# Shaping a nanobody against RNA 2',3'-cyclic phosphodiesterase

The target is an RNA 2',3'-cyclic phosphodiesterase from Gammaproteobacteria. The site combines a helical face of aromatic and small polar side chains, a positively charged patch, and a loop rich in serine and glycine.

Target sequence: MSEERYFFALWPDETVRYRLSTLAHTSEPGEGRRHNAKDLHMTLVFLGQIAPSQKRCIEDVADGIRGAPIELSIDRTGYWSRPRIFWASPGETPPALSQLVVDLNNGLTGCGHEPEERSYKPHVTLYRKARRVVPQQLAEPIVWQVNEFVLASSANPGSSGTRYQVLRRWALG

Starting nanobody: QVQLQESGGGLVQAGGSLRLSCAVSGITVSEAFFYWYRQAPGKQRELVAIIMTKDYIAYADSAKGRFTISRDNTKNTVYLQMDNLKPEDTAVYYCNAESDDGDYWGQGTQVTVSS

In silico complex, binder last:
């Protein structure tokens, strides 16, 4: 039985995807699985498995979001040893991004979703199962103008190719 | 089955040129992202050039101005034109394809640049 997992995310356009993929390829951490360029994203809210009726509820929440466009400046890489992921991130979280995550979490409580207790840490995973990574400041930040957010799912878990599918998009602004 | 076959390597004098080819079967070159990497003896593998879509090309600093990546959709082949070669360009050069179906590598072609 296929059990798709759902999440809200920011999905890069081709230009941002190109720059993030270039960063991943130039930063090779010696070991690990590089995310396919088409799978690169920044998660807003992880939902996990959801019932069909919950799916309608979470989409209704997203329909009501009135967030502003976001300018992200991806200016650094880092590594988290526990999950063994190598990632890229903005040094500071734009207020509009923080507000979007708050608004989504608040609305989603009405759908039975409980927000995570940990603070939101925006990042784009470049490699999983990585090791031996030296964090870097990027000489030229990757500017990502965000004018939409998406609902996505894990359509092809375990695939060596693309693993995620964008299901719906909502405009910001 | 996806296969990548590099060719065009060899021995060349410093200042010379070579064109590497990566013949691709099993996927269409226009619908995948392609990368040239190289690995010199005793060194880590490093990126040389990227071609993702027709409009997005990037080069490592060591390759800028000297190397040109391109593709020929009719021959289903990706190229690396290498000009003004230097001894430090000596390495095995690898073609890498990133597609929706997976990540694929060729076996590599040796480039040797004598001083």
């Amino acid at each position: 039985m296929s059990e798709e997992r759902y999440f809200f995310a920011l999905w890069p356009d081709e230009t941002v995807r190109y720059r993030l993929s270039t960063l991943a390829h130039t930063s090779e951490p010696g070991e690990g699985r590089r995310h396919n360029a088409k799978d690169l994203h920044m998660t807003l809210v992880f939902l996990g498995q959801i019932a069909p009726s919950q799916k309608r509820c979470i989409e209704d929440v997203a329909d009501g979001i009135r967030g502003a466009p976001i300018e992200l400046s991806i200016d650094r890489t880092g590594y988290w040893s526990r999950p063994r992921i190598f990632w890229a991130s903005p040094g500071e979280t734009p207020p509009a991004l923080s507000q979007l995550v708050v608004d989504l979490n608040n609305g989603l409580t009405g759908c039975g979703h409980e927000p995570e207790e940990r603070s939101y840490k925006p990042h784009v995973t470049l490699y999983r199962k990585a090791r031996r990574v030296v964090p870097q400041q990027l000489a030229e930040p990757i500017v990502w103008q965000v004018n939409e957010f998406v609902l996505a799912s894990s359509a092809n878990p375990g695939s060596s190719g693309t693993r995620y599918q964008v299901l719906r998009r909502w405009a910001l602004g | 089955q996806v296969q990548l076959q590099e060719s065009g390597g060899g021995l060349v004098q410093a200042g010379g040129s070579l064109r590497l080819s990566c013949a691709v079967s099993g996927i269409t070159v226009s619908e995948a992202f392609f990368y040239w990497y190289r690995q010199a003896p005793g060194k880590q593998r490093e990126l040389v050039a990227i071609i993702m879509t027709k409009d997005y090309i990037a080069y490592a600093d060591s390759a800028k101005g000297r190397f040109t990546i391109s593709r020929d959709n009719t021959k289903n082949t990706v190229y690396l034109q290498m000009d003004n070669l230097k001894p430090e360009d000596t390495a095995v050069y690898y073609c890498n394809a990133e597609s929706d179906d997976g990540d694929y590598w060729g076996q590599g072609t040796q480039v040797t640049v004598s001083s």

All structures and outcomes here are model predictions, and none has been checked by experiment. Numbering is sequential along each chain, without an antibody scheme. Residues marked "target" belong to the enzyme, and all others to the nanobody. Each variant is built on and compared with the running best, initially the starting design.

## CDR2 and the tips of CDR1 and CDR3

What happens with Y56R + G102Y?

Result: The variant ranks far worse. Originally Y56 rests against target Y18, and G102 grazes target S160 and G161. With no reliable pose for the variant, the lost aromatic ring and the lost glycine flexibility are both possible causes.

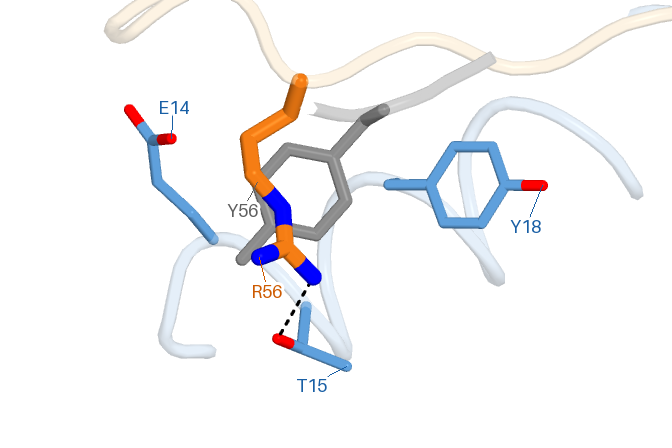
Y56R near target E14, T15 and Y18, with the old side chain gray, the new one orange and target residues blue. Each close-up shows one of several predicted models, with close polar atoms joined by dashes; the text follows the consensus of the predictions, so the two can differ.

How does D100N + D101T fare?

Result: Computed binding goes up, making this the running best. N100 trades a salt bridge to target K38 for a hydrogen bond and keeps its backbone pairing with target T162. T101, like the aspartate, only brushes target S160 and G161. Elsewhere F33 gains contact with target K38, while L47 leaves target T26. Neither mutation can be credited alone.

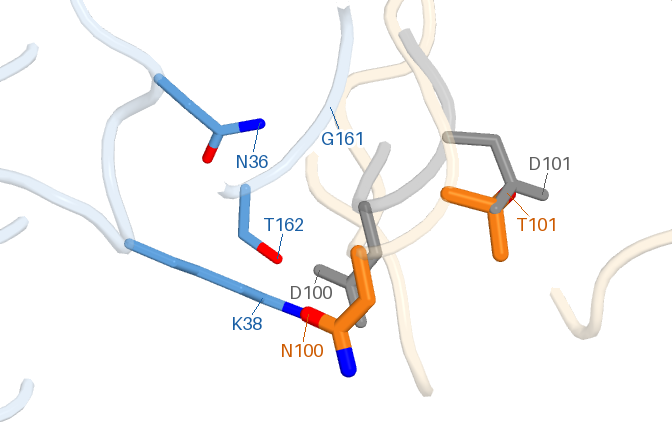
D100N + D101T beside target N36, K38, G161 and T162.

What does E31F + T101D do?

Result: It is predicted to destabilize the complex greatly. E31 had a backbone hydrogen bond to target K38, and T101 made little contact. The variant cannot be placed with confidence, so the cause stays open.

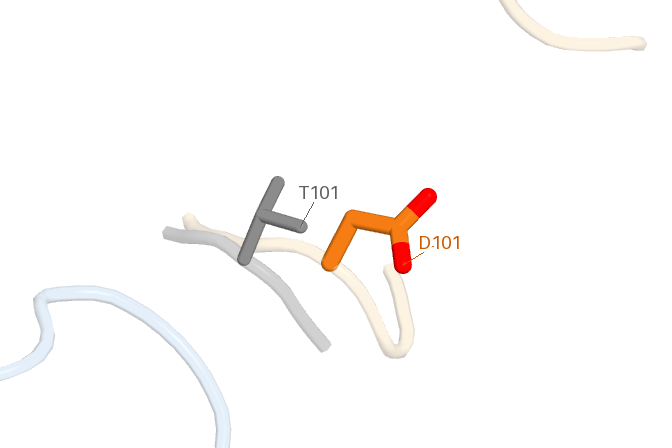
T101D, with no target residue near enough to draw.

What about Y56P in CDR2?

Result: The ranking is essentially unchanged, and Y56 stays. Proline still meets target E14 and Y18 but gives up tyrosine's packing and hydrogen bond with target T15. A backbone hydrogen bond from I57 to target Y18 disappears as one from K54 to target E14 forms, perhaps in compensation.

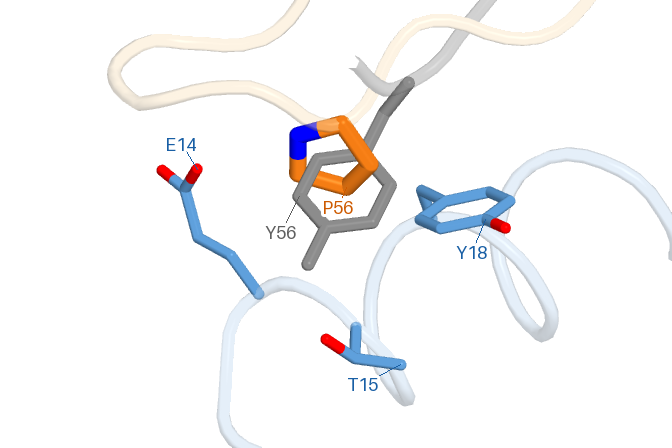
Y56P among target E14, T15 and Y18.

And Y56H at the same position?

Result: This is expected to enhance affinity greatly and is carried forward. Like tyrosine, histidine lies against target E14, T15 and Y18 and hydrogen-bonds to target T15. The contacts therefore do not explain the gain, though a smaller polar ring may fit better beside the target's glutamate.

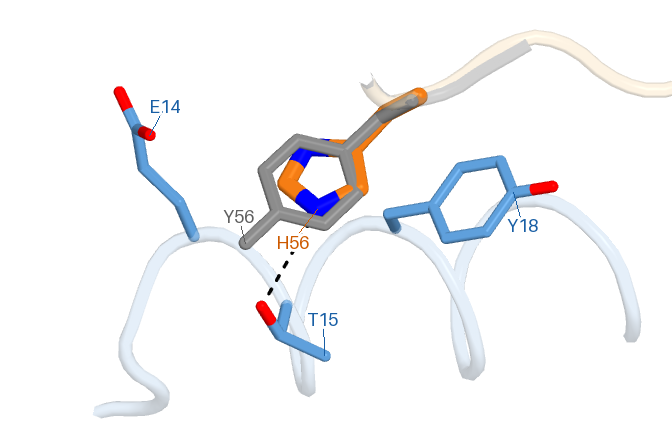
Y56H among target E14, T15 and Y18.

How does I57V + N96Y compare?

Result: It ranks far worse. I57 bonded to target Y18 through its backbone, and N96 scarcely reached target R34. No dependable pose emerges to show which mutation is responsible.

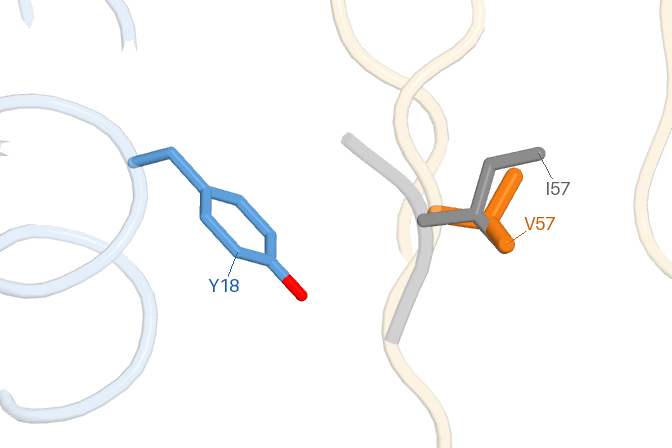
I57V near target Y18, laid onto the earlier design's pose.

## Around the positively charged patch

What follows from S99D + N100D?

Result: Computed binding goes down sharply. Position 99 keeps its backbone hydrogen bond to target N36, while D100 forms a salt bridge with target K38 and retains most of its contact with target T162. These contacts offer little explanation for the drop.

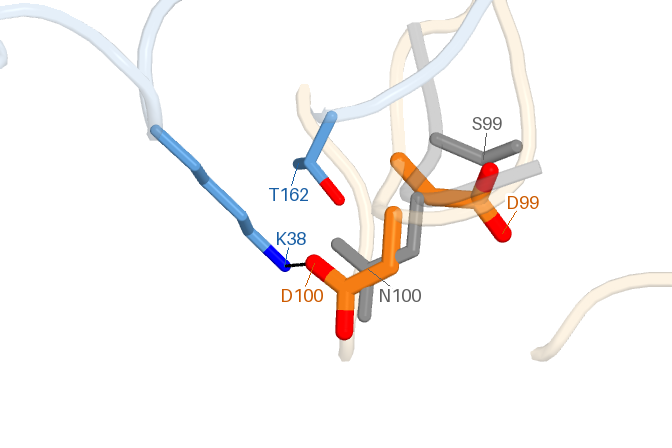
S99D + N100D near target K38 and T162.

What does N100D do alone?

Result: Predicted affinity holds about level, and N100 stays. The hydrogen bond to target K38 becomes a salt bridge, and the contacts with target T162 persist. This points to S99D as the damaging addition in the previous variant, possibly because it crowds negative charge between E98 and D100.

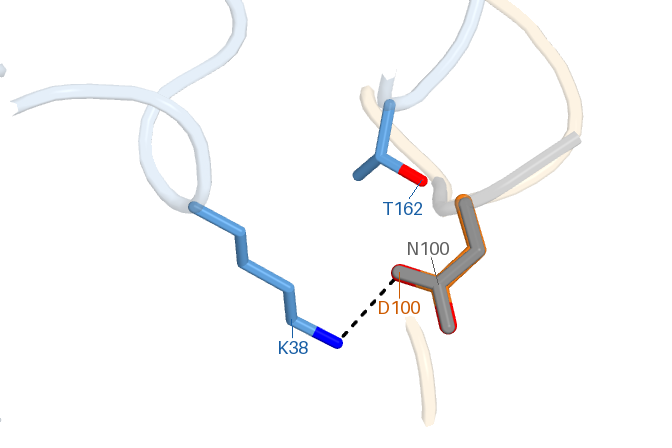
N100D near target K38 and T162.

How does the complex respond to F33W + N100H?

Result: A large destabilization is predicted. F33 nestled against target R17, A37 and K38, while N100 bonded to target K38 and T162. The larger rings may not fit, but there is no trustworthy pose to check.

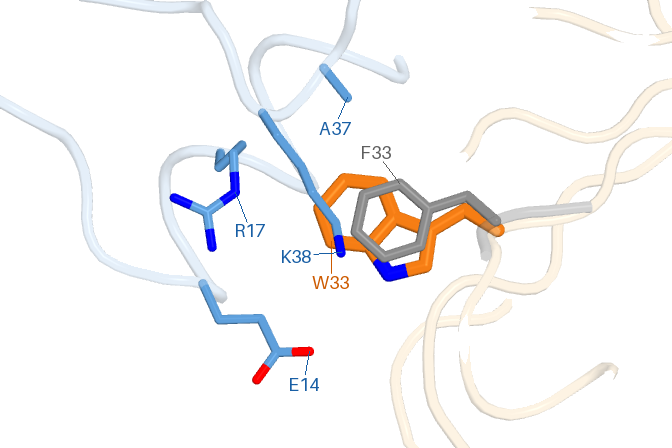
F33W with target E14, R17, A37 and K38.

What is the effect of S99A?

Result: It ranks about the same and is not kept. The hydrogen bond to target N36 uses the binder's backbone, so it survives removal of the hydroxyl. E31 loses its bond to target K38, and H56 its packing with target T15, at no apparent cost.

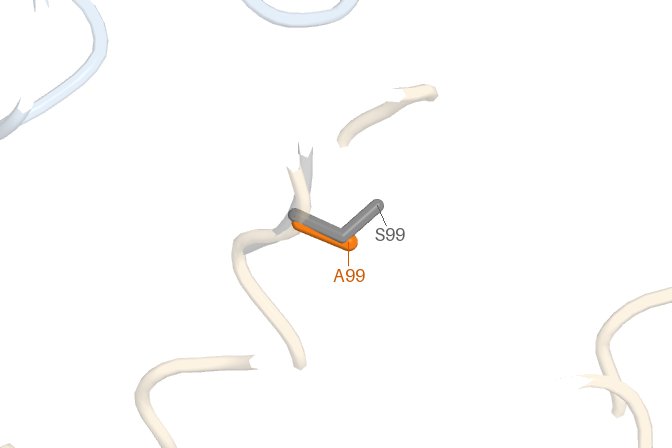
S99A, with no target residue within drawing range.

Where does A58T + N100Y land?

Result: It is expected to reduce affinity greatly. T58 keeps alanine's contact with target Y18, adds a hydrogen bond to it and reaches target T22. Y100 keeps the backbone pairing with target T162 but only leans on target K38, without a hydrogen bond. E98 also loses its packing with target N36 and A37, so a disturbed CDR3 may outweigh the new CDR2 contacts.

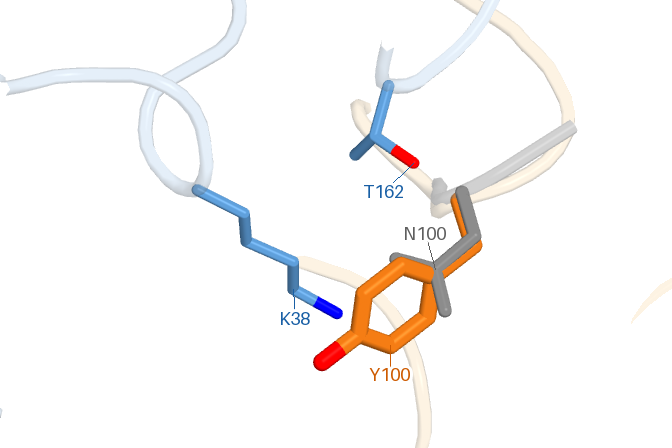
N100Y beside target K38 and T162.

What comes of E98D?

Result: Computed binding falls steeply. Both acids form a salt bridge with target R34, but only glutamate also lies along target N36 and A37 and hydrogen-bonds to the latter's backbone. Aspartate, one methylene shorter, apparently supplies the charge without the reach.

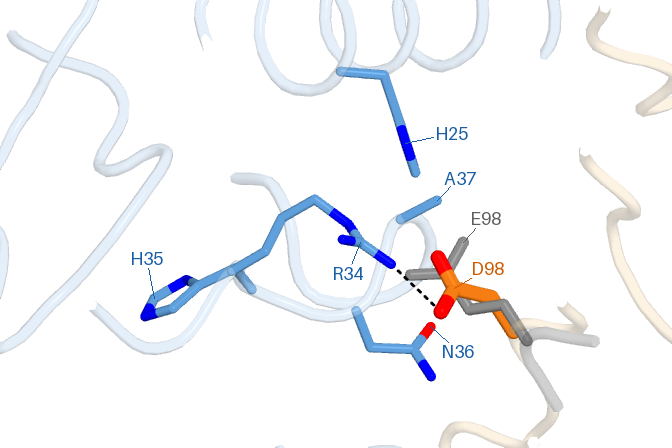
E98D with target H25, R34, H35, N36 and A37.

How does I57E + S99D fare?

Result: The pair ranks far worse. The original residues used their backbones to bond to target Y18 and N36, respectively, and the variant has no convincing pose. The outcome fits the earlier suspicion of D99, although E57 may contribute.

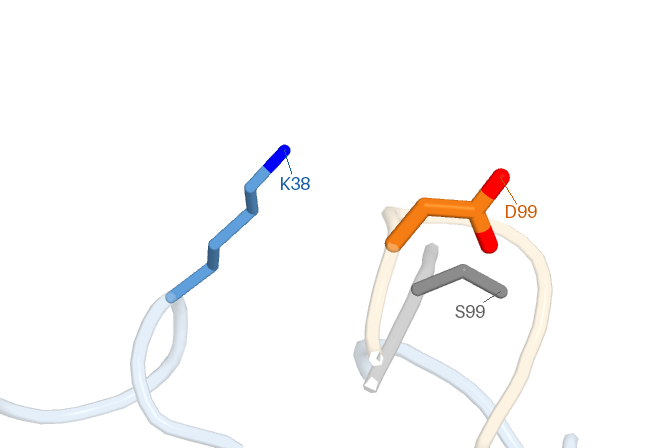
S99D near target K38.

## The helical face

What happens with M52Y + N100D?

Result: It is predicted to stabilize the complex and becomes the running best. M52 touched target R17, Y18 and S21. Y52 still packs against the last two and adds hydrogen bonds to target S21 and T22 and to the backbone of target Y18 and T22. D100 restores the salt bridge to target K38.

Nearby, F33 shifts from target R17 to Y18, while E31 and Y35 lose hydrogen bonds to target K38 and S21, respectively. Since N100D alone was neutral, M52Y probably drives the gain, its ring and hydroxyl suiting a surface both aromatic and polar.

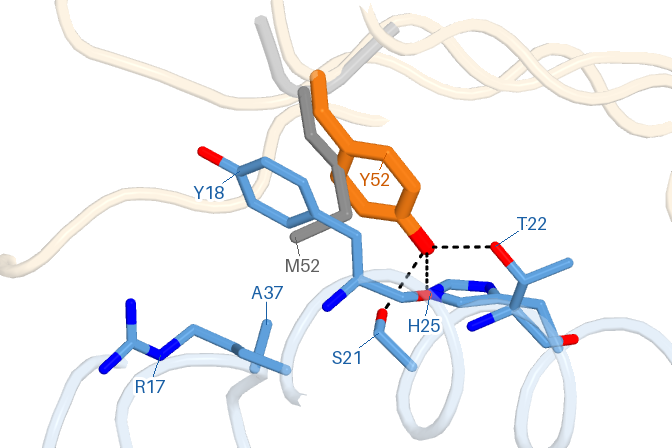
M52Y with target R17, Y18, S21, T22, H25 and A37.

What about Y35R + Y52K?

Result: A large reduction in affinity is expected. Y35 stacked up against target H25 and hydrogen-bonded to it, while Y52 held the same helix. The variant's placement is uncertain, but flexible, positively charged chains may be poor substitutes for these rings.

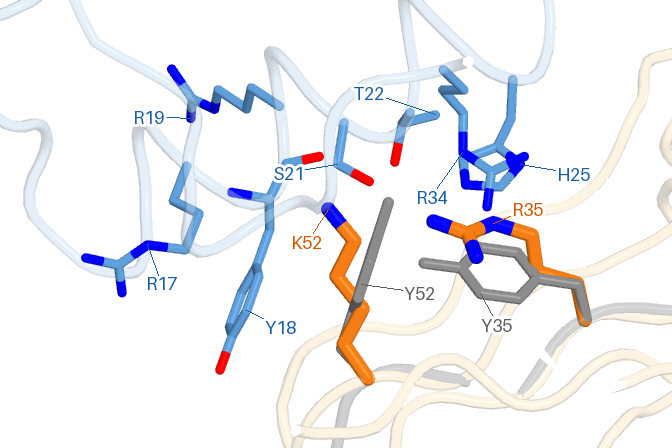
Y35R + Y52K laid onto the earlier design's pose, near target Y18, S21, T22, H25 and R34.

How does Y35L + G102A compare?

Result: It ranks far worse. L35 still touches target H25 but cannot make tyrosine's hydrogen bond, and A102 loses glycine's faint contact with target S160 and G161. D100 loosens its hold on target T162. New contacts from A58, E98 and D100 to target T22, H25 and K38, respectively, apparently fail to compensate. Either mutation could be responsible.

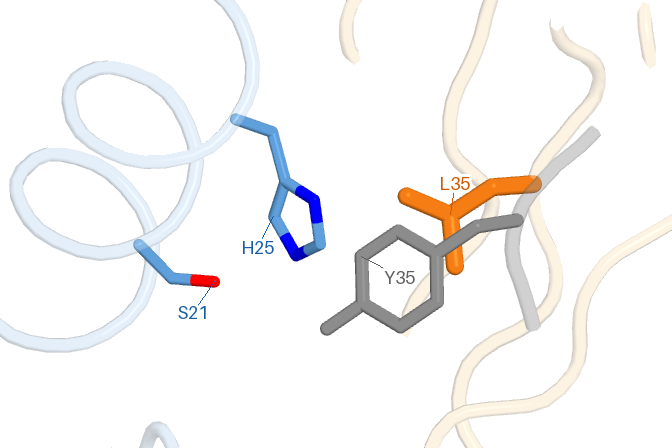
Y35L beside target S21 and H25.

## The whole interface

The overall best design carries M52Y + Y56H + D101T, with position 100 back at its original aspartate. It ranks far better than the start, and its interface is confidently predicted.

Final nanobody: QVQLQESGGGLVQAGGSLRLSCAVSGITVSEAFFYWYRQAPGKQRELVAIIYTKDHIAYADSAKGRFTISRDNTKNTVYLQMDNLKPEDTAVYYCNAESDTGDYWGQGTQVTVSS

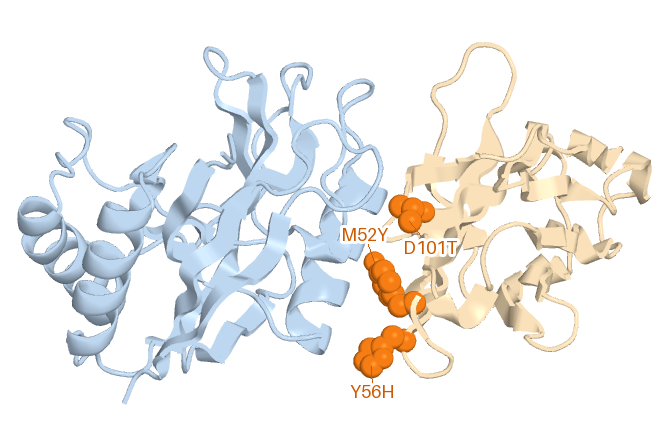
The final complex, with the target pale blue, the binder pale orange and side chains that differ from the start as orange spheres.

Along the helical face, the predictions favor rings with polar groups: Y52 bonding to target S21 and T22, H56 against target Y18, and the retained Y35 and Y37 bonding to target H25. F33 spans the gap between that helix and target A37 and K38.

At the charged patch, they favor a full-length glutamate at 98, which reaches both target R34 and the backbone of target A37, while D103 also pairs with target R34. Position 100 accepts aspartate or asparagine to engage target K38 and T162, and position 99 accepts small, neutral serine or alanine. T101 may help, though it was never tested alone.

The predictions argue most clearly against shortening E98 or placing aspartate at 99, despite the positive charge nearby. Larger residues at 33, 100 or 102 and replacements of Y35 also warrant caution, although that evidence comes only from paired mutations.